Designing a minibinder for a beta/gamma crystallin from Pseudonocardiaceae

Target sequence: MKSSFRSVVRGVAISSALGAALVLGQAGIAQAATPGVFKLCSGGNFDSFATFTERGGFSTFVVRRGTCQSFKYGGNHAERVDIKVANSDRYIGSLSYDGRVGANVRTVNGPSFYTF

Starting binder sequence: QEEDESDRENEALMRRNFENALRYLRRYARRAGDEELLRAVEGLRFSRRGFIEFFEWIKRNVGRPGLDEEDEEYMEYIASVFENWRELLRRRQ

Here is the predicted structure of the unmutated complex.
Amino acid sequence: MKSSFRSVVRGVAISSALGAALVLGQAGIAQAATPGVFKLCSGGNFDSFATFTERGGFSTFVVRRGTCQSFKYGGNHAERVDIKVANSDRYIGSLSYDGRVGANVRTVNGPSFYTF
Amino acid sequence: QEEDESDRENEALMRRNFENALRYLRRYARRAGDEELLRAVEGLRFSRRGFIEFFEWIKRNVGRPGLDEEDEEYMEYIASVFENWRELLRRRQ
Repeated sequence: MKSSFRSVVRGVAISSALGAALVLGQAGIAQAATPGVFKLCSGGNFDSFATFTERGGFSTFVVRRGTCQSFKYGGNHAERVDIKVANSDRYIGSLSYDGRVGANVRTVNGPSFYTF
Repeated sequence: QEEDESDRENEALMRRNFENALRYLRRYARRAGDEELLRAVEGLRFSRRGFIEFFEWIKRNVGRPGLDEEDEEYMEYIASVFENWRELLRRRQ
């Protein structure tokens, strides 16, 4: 059986637009994080997940290597998020996530990660 | 194969998330003196029925008068985790 849930869209998409003639601002328009959205991309040779330690230890589901998933995780303050290797539960590192801004995270071999 | 391993890990994460949400709601209910919520939480189980009851409770209580901003944010967060699990369950269909 399928559960029907209604998603609550929170926040305003934040995009930085640097308009200029002859593409002056276009190359400067980076894909910004979306408010209320935690995006995790497993970019290495391993699956990954994230744990929101200050929110009762909630974890994302596993994000398979070569894929990205977006999670609608709101918030009104910065909080610690741990990034981990799925198979081994190995701790990779932490970032500060603020749901008012969002975050995009990509894991890479190392293991390591970066925000983008 | 890899899909089966990932599914086992996801089920464990789903159970952990469910149990963590129950612990939060118990602590909240005791702090708030909300006897109705405390009784409801004590009846929840990690099962298909408990999953449905838990989600319906969250939907009814997002934006509830009397919640402070931190509690309201946390309930929206729980609801969002639940929506991600609904997507996972749909994929296993």

All structures and binding effects described here come from computation, not from measurement.

What does the mutation Q1->S, at the binder's N-terminus, do to the starting design?

Result: Predicted affinity rises, and this variant becomes the baseline. Neither residue holds a steady contact with the target, so local chemistry does not explain the gain. The pose shifts: binder W85 meets target T60, binder E9 settles against target N87 near the like-charged D89, and binder R16 loses its hydrogen bond to target S59.

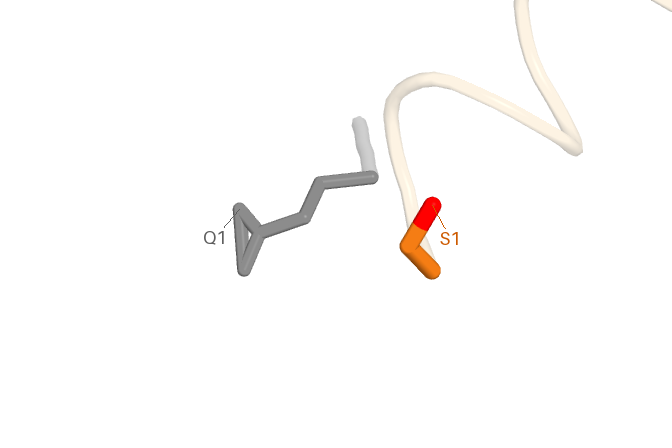
Q1->S, with no target residue near enough to draw; close-ups show the old side chain gray, the new one orange and target residues blue. The close-ups each come from a single predicted structure, whose polar contacts are dashed; the text goes by what most predictions agree on, which may be fewer bonds.

How does the binder fare with R60->Y in helix 3 and E72->D in helix 4?

Result: Predicted affinity falls, and the baseline stays. Neither original residue has a lasting hold on the target, yet the variant cannot be placed with confidence. No lost contact accounts for this, and the two mutations cannot be judged separately.

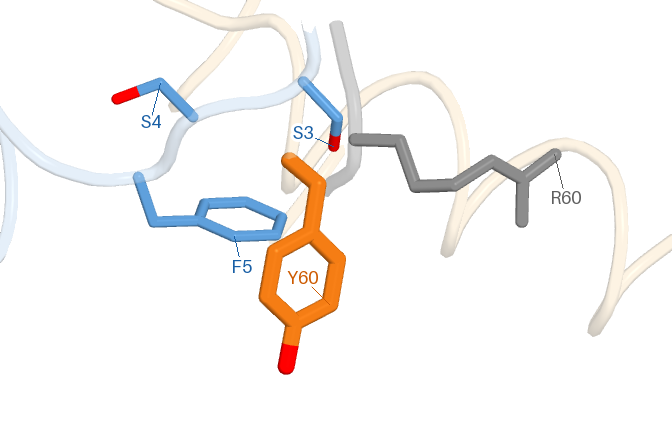
R60->Y near target S3, S4 and F5, with the variant laid onto the earlier pose.

What follows from N20->D in helix 1?

Result: Predicted affinity falls sharply, and the mutation is dropped. Binder N20 hydrogen bonds to the backbone of target G56 and rests against target F58, whereas the variant has no reliable pose. Aspartate has nearly the same shape but cannot donate a hydrogen bond, so the likely trouble is a lost donor and a charge beside an aromatic ring.

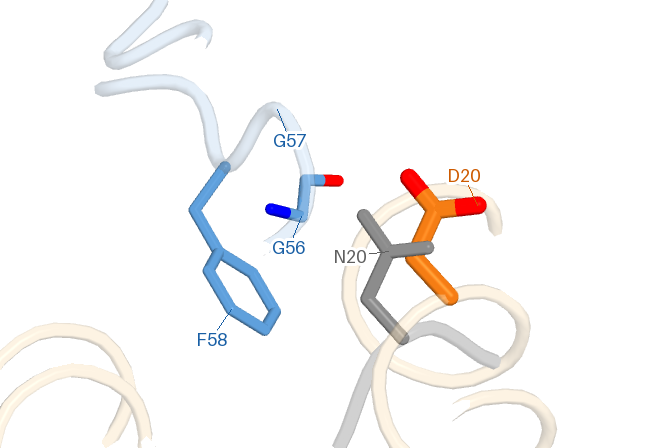
N20->D beside target G56, G57 and F58.

What about L13->A, also in helix 1?

Result: The variant is set aside because predicted affinity falls. Binder L13 packs against target F49, and with alanine the binding pose becomes uncertain. A methyl group is probably too short to preserve that hydrophobic contact.

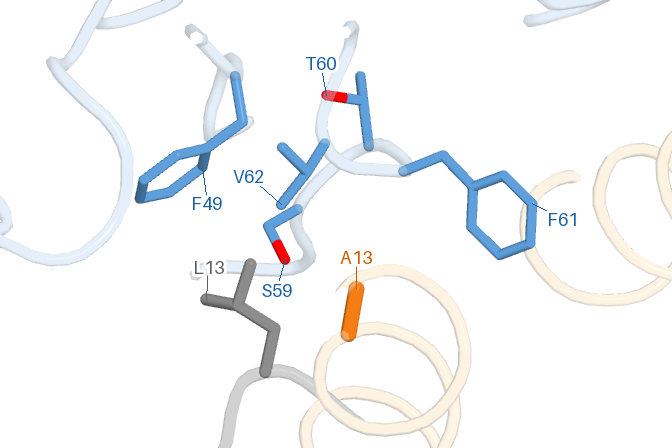
L13->A with target F49, S59, T60, F61 and V62.

Does E76->Q in helix 4 make a difference?

Result: Predicted affinity is about the same, so E76 stays. The pose moves, but neither side chain engages the target consistently, which suggests that this charge matters little.

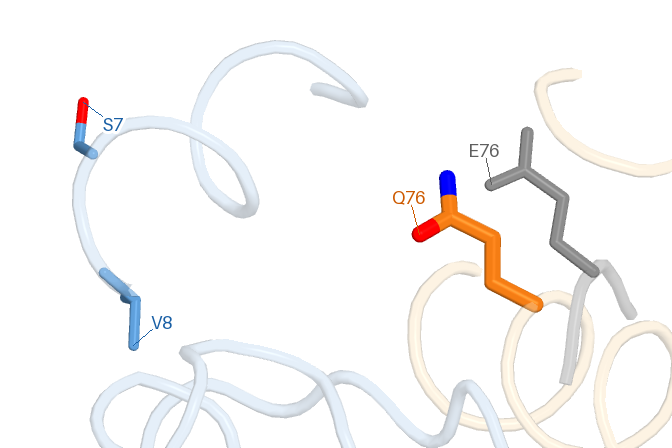
E76->Q near target S7 and V8.

How does I78->L in helix 4 compare with the baseline?

Result: There is little change in predicted affinity, and I78 is retained. Both isomers pack against target F58, despite a shift in pose. The ring seems to accept either branching pattern.

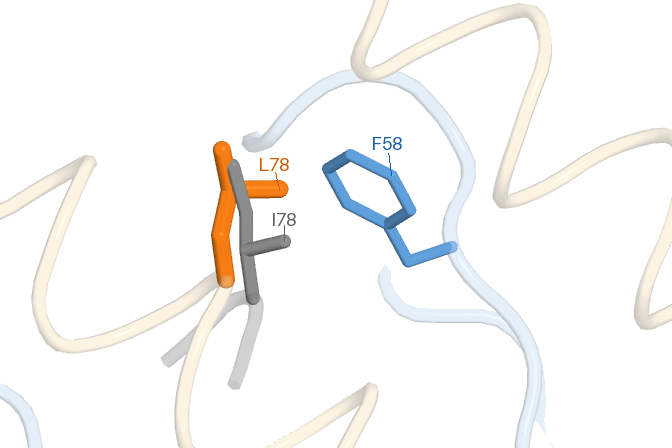
I78->L next to target F58.

What happens when E5->D in helix 1 is paired with W85->F in helix 4?

Result: Predicted affinity holds level, and neither mutation is adopted. Binder E5 lies against target N87, which the shorter aspartate only grazes. Phenylalanine covers target T60 and F61 as tryptophan does, and in the shifted pose binder S80 meets target Y73. The smaller ring appears adequate, although opposing effects could be cancelling.

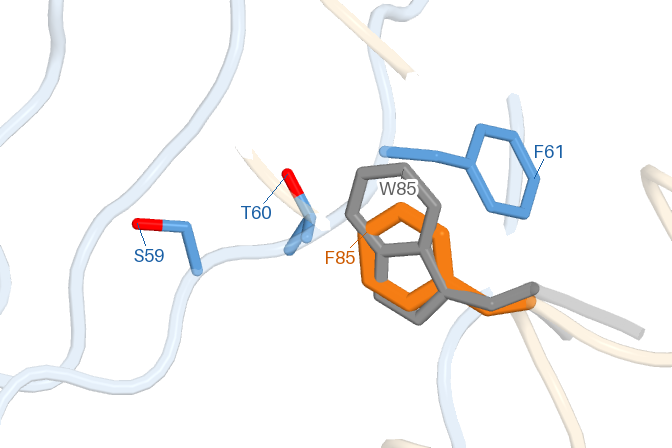
W85->F with target S59, T60 and F61.

What is the effect of S6->R in helix 1 together with R60->V in helix 3?

Result: Predicted affinity rises, and both mutations enter the baseline. Binder S6 hardly reaches target V62. With the pose shifted, arginine packs along target V62 and R64 and forms a salt bridge with target D47, though it also approaches the positive charges of target R64 and R65. Position 60 has no steady contact before or after. The salt bridge is a plausible cause, but the valine may contribute too.

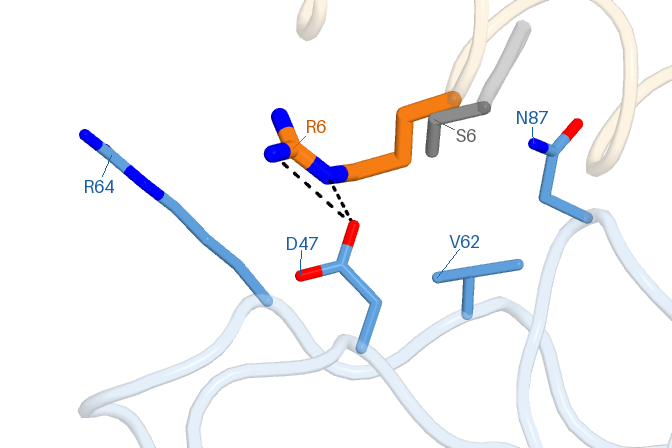
S6->R among target D47, V62, R64 and N87.

How does the design respond to N84->M in helix 4?

Result: Predicted affinity falls, so N84 remains. Asparagine touches target F71, and methionine reaches both F71 and F61. Elsewhere binder L13 gains target S59 and binder R6 moves away from target R65, but binder N20 and A21 both lose target F58. The longer side chain may gain local packing at the expense of the fit around F58.

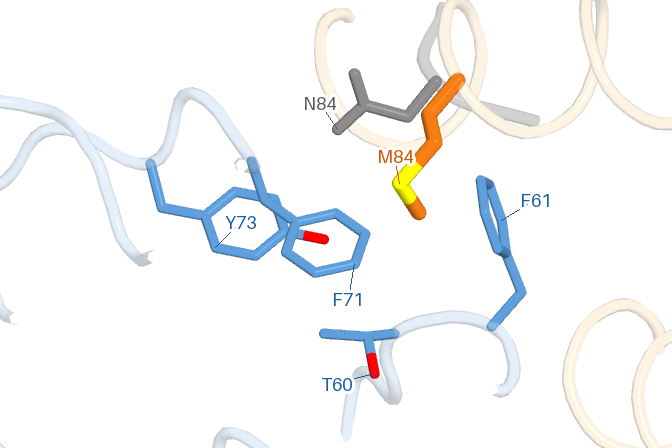
N84->M with target T60, F61, F71 and Y73, the old binder laid onto the new pose.

What does E9->I in helix 1 do?

Result: Predicted affinity rises, making this the new baseline. Binder E9 packs against target V62 but holds its negative charge near target D89. Isoleucine keeps the V62 contact and also packs against target A86 and N87. Relief of repulsion and better nonpolar coverage probably both help.

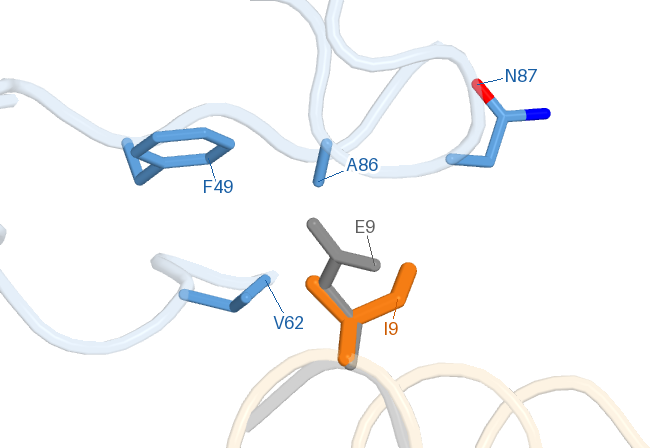
E9->I with target F49, V62, A86 and N87.

What comes of E73->D and Y77->F, both in helix 4?

Result: The pair is carried forward, as predicted affinity rises. Binder E73 hydrogen bonds to target N76, which aspartate only brushes. Phenylalanine keeps the tyrosine's packing against target F52, R55, F58 and Y73, so the hydroxyl looks dispensable in this largely aromatic pocket.

Nearby, binder Y74 gains a hydrogen bond to the backbone of target G56. Binder N84 trades a hydrogen bond to the backbone of target K72 for one to target Y73, and adds packing against target F61. These adjustments may explain the gain, but neither mutation can be credited alone.

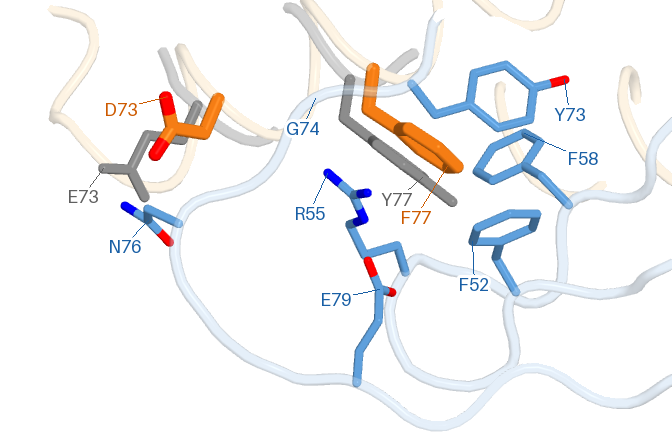
Y77->F and E73->D with target F52, R55, F58, Y73, G74, N76 and E79.

How do the neighboring mutations R16->L and N17->F in helix 1 play out?

Result: Predicted affinity falls, and both are discarded. In the current baseline, binder R16 again hydrogen bonds to target S59, and binder N17 bonds to that residue's backbone while touching target F58. Leucine merely skims target G57, and phenylalanine keeps only the F58 contact.

Binder Y74 and W85 also lose their hydrogen bonds to the target backbone, and binder A21 loses target F58. New packing of binder L13 on target S59 and binder E76 on target F5 apparently cannot compensate. This stretch of the target seems to need polar partners.

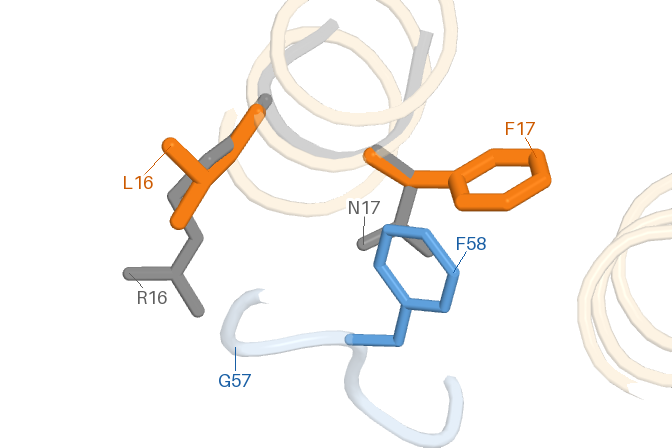
N17->F and R16->L near target G57 and F58, the old binder laid onto the new pose.

Where does A21->G in helix 1 leave the design?

Result: Predicted affinity rises, and glycine joins the baseline. Binder A21 packs against target F58, while glycine scarcely touches it. However, binder F82 now reaches that ring, and binder D73 forms a salt bridge with target R55. Removing the methyl may let helix 4 seat better, outweighing glycine's usual cost to helix stability.

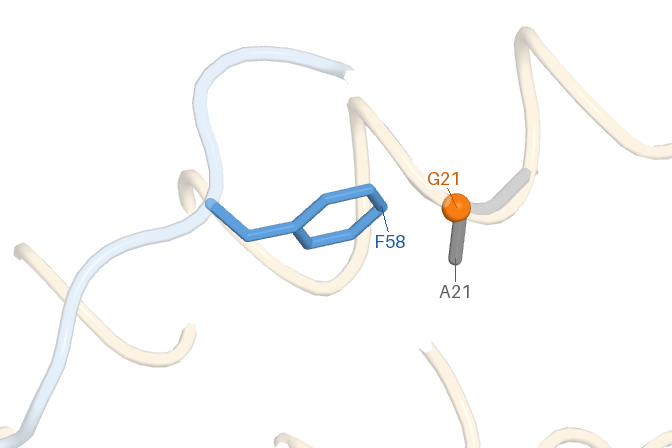
A21->G beside target F58.

Does A12->R in helix 1 change anything?

Result: Predicted affinity barely moves, so A12 is kept. Alanine has no steady contact, and arginine only brushes target A86 and D89. No salt bridge forms, which may be why the nearby opposite charge offers so little.

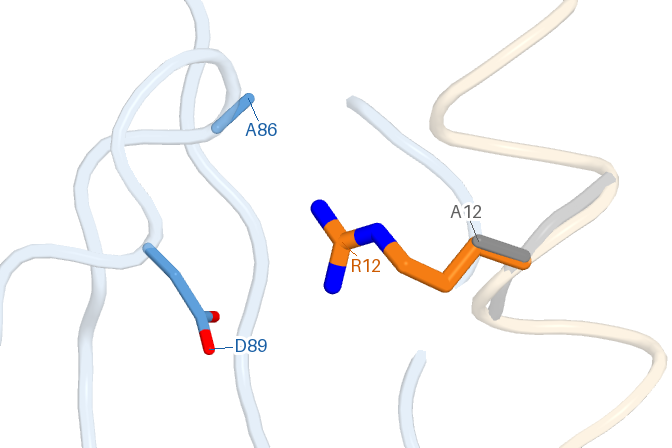
A12->R near target A86 and D89.

And E42->S in helix 2?

Result: Predicted affinity is essentially unchanged, as is the baseline. Neither residue makes a lasting contact with the target, consistent with a position outside the interface.

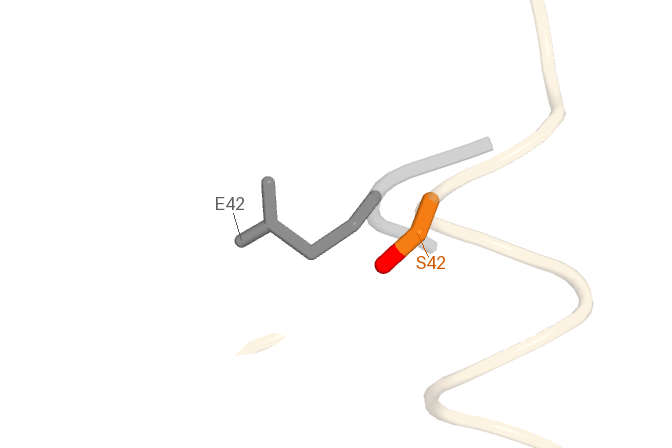
E42->S, with no target residue close enough to be drawn.

What happens with Y74->D, S80->A and R86->L together in helix 4?

Result: Predicted affinity rises, and all three pass into the baseline. Binder Y74 packs against target R55 and F58 and hydrogen bonds to the backbone of target G56; aspartate exchanges these contacts for a salt bridge with R55. Alanine 80 touches target Y73 as serine did, and position 86 has no steady contact either way.

Binder D73 also adds a hydrogen bond from its backbone to target R55, another to the backbone of target N76, and packing against target G75. Two acids around one arginine offer a reasonable explanation, though the helix-favoring alanine and the leucine could share the credit.

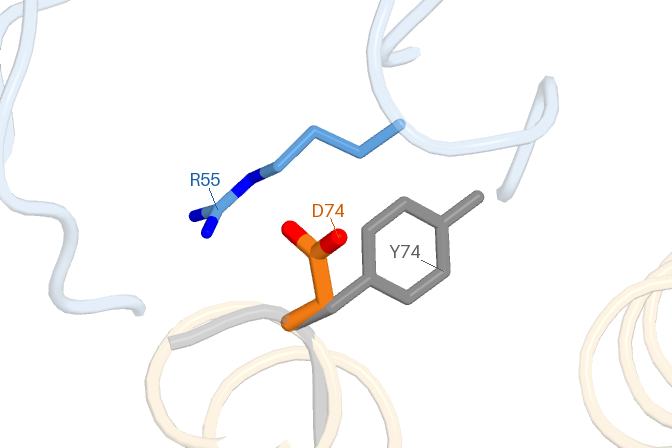
Y74->D beside target R55, the old binder laid onto the new pose.

What does the reversion D73->E do in this setting?

Result: Predicted affinity stays about level, and D73 is retained. Glutamate keeps the salt bridge to target R55 and the packing against target G75, and hydrogen bonds to the backbone of G75 instead of N76. The bond from the binder's backbone to R55 disappears, as does binder D74's salt bridge. Either acid seems to serve at 73, and a second bridge to R55 may not be essential.

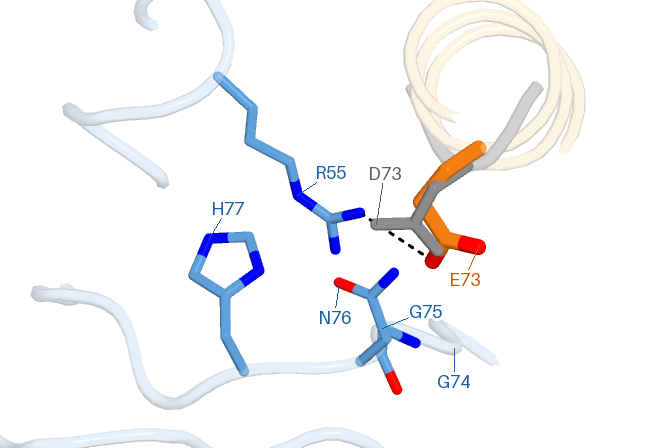
D73->E with target R55, G74, G75, N76 and H77.

The best design overall carries Q1->S, S6->R, E9->I, A21->G, R60->V, E73->D, Y74->D, Y77->F, S80->A and R86->L. Its predicted affinity is far above that of the starting design, and its interface is modelled with confidence.

Final binder sequence: SEEDERDRINEALMRRNFENGLRYLRRYARRAGDEELLRAVEGLRFSRRGFIEFFEWIKVNVGRPGLDEEDEDDMEFIAAVFENWLELLRRRQ

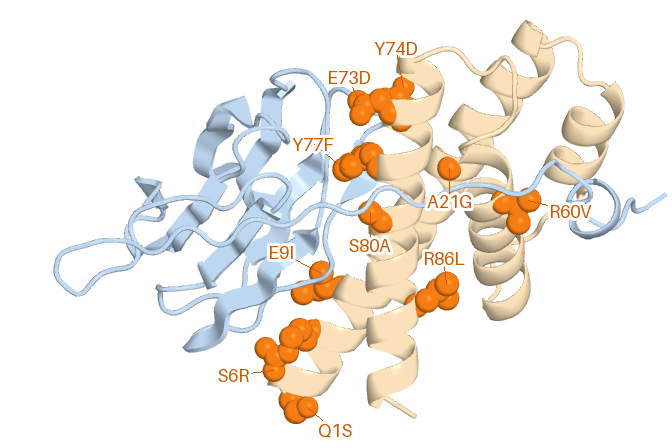
The final complex, with the target pale blue, the binder pale orange and side chains that differ from the start as orange spheres.

For this target, the predictions favor a hydrophobic face on helix 4. Binder F77, I78, V81 and F82 surround target F58, while W85 and L88 cover target F61. Leucine also serves at 78, and phenylalanine appears tolerated at 85. Acidic residues at 73 and 74 suit target R55. Binder L25, A40, L44, W57 and V60 also meet the target's F5, V8 and V9 patch, although no variant isolates the value of that packing.

Along helix 1, the predictions favor leucine at 13 against target F49, isoleucine at 9 against target V62, and glycine at 21 beside target F58. They also favor hydrogen-bonding side chains for the target backbone from G56 to V62: asparagine at 20 above all, supported by N10 and N17. Binder R6 and R16 pair with target D47 and D89 in the final model. The changes they disfavor are an acid at 9 or 20, alanine at 13, methionine at 84, hydrophobic residues at 16 and 17 together, and tyrosine at 60 combined with aspartate at 72.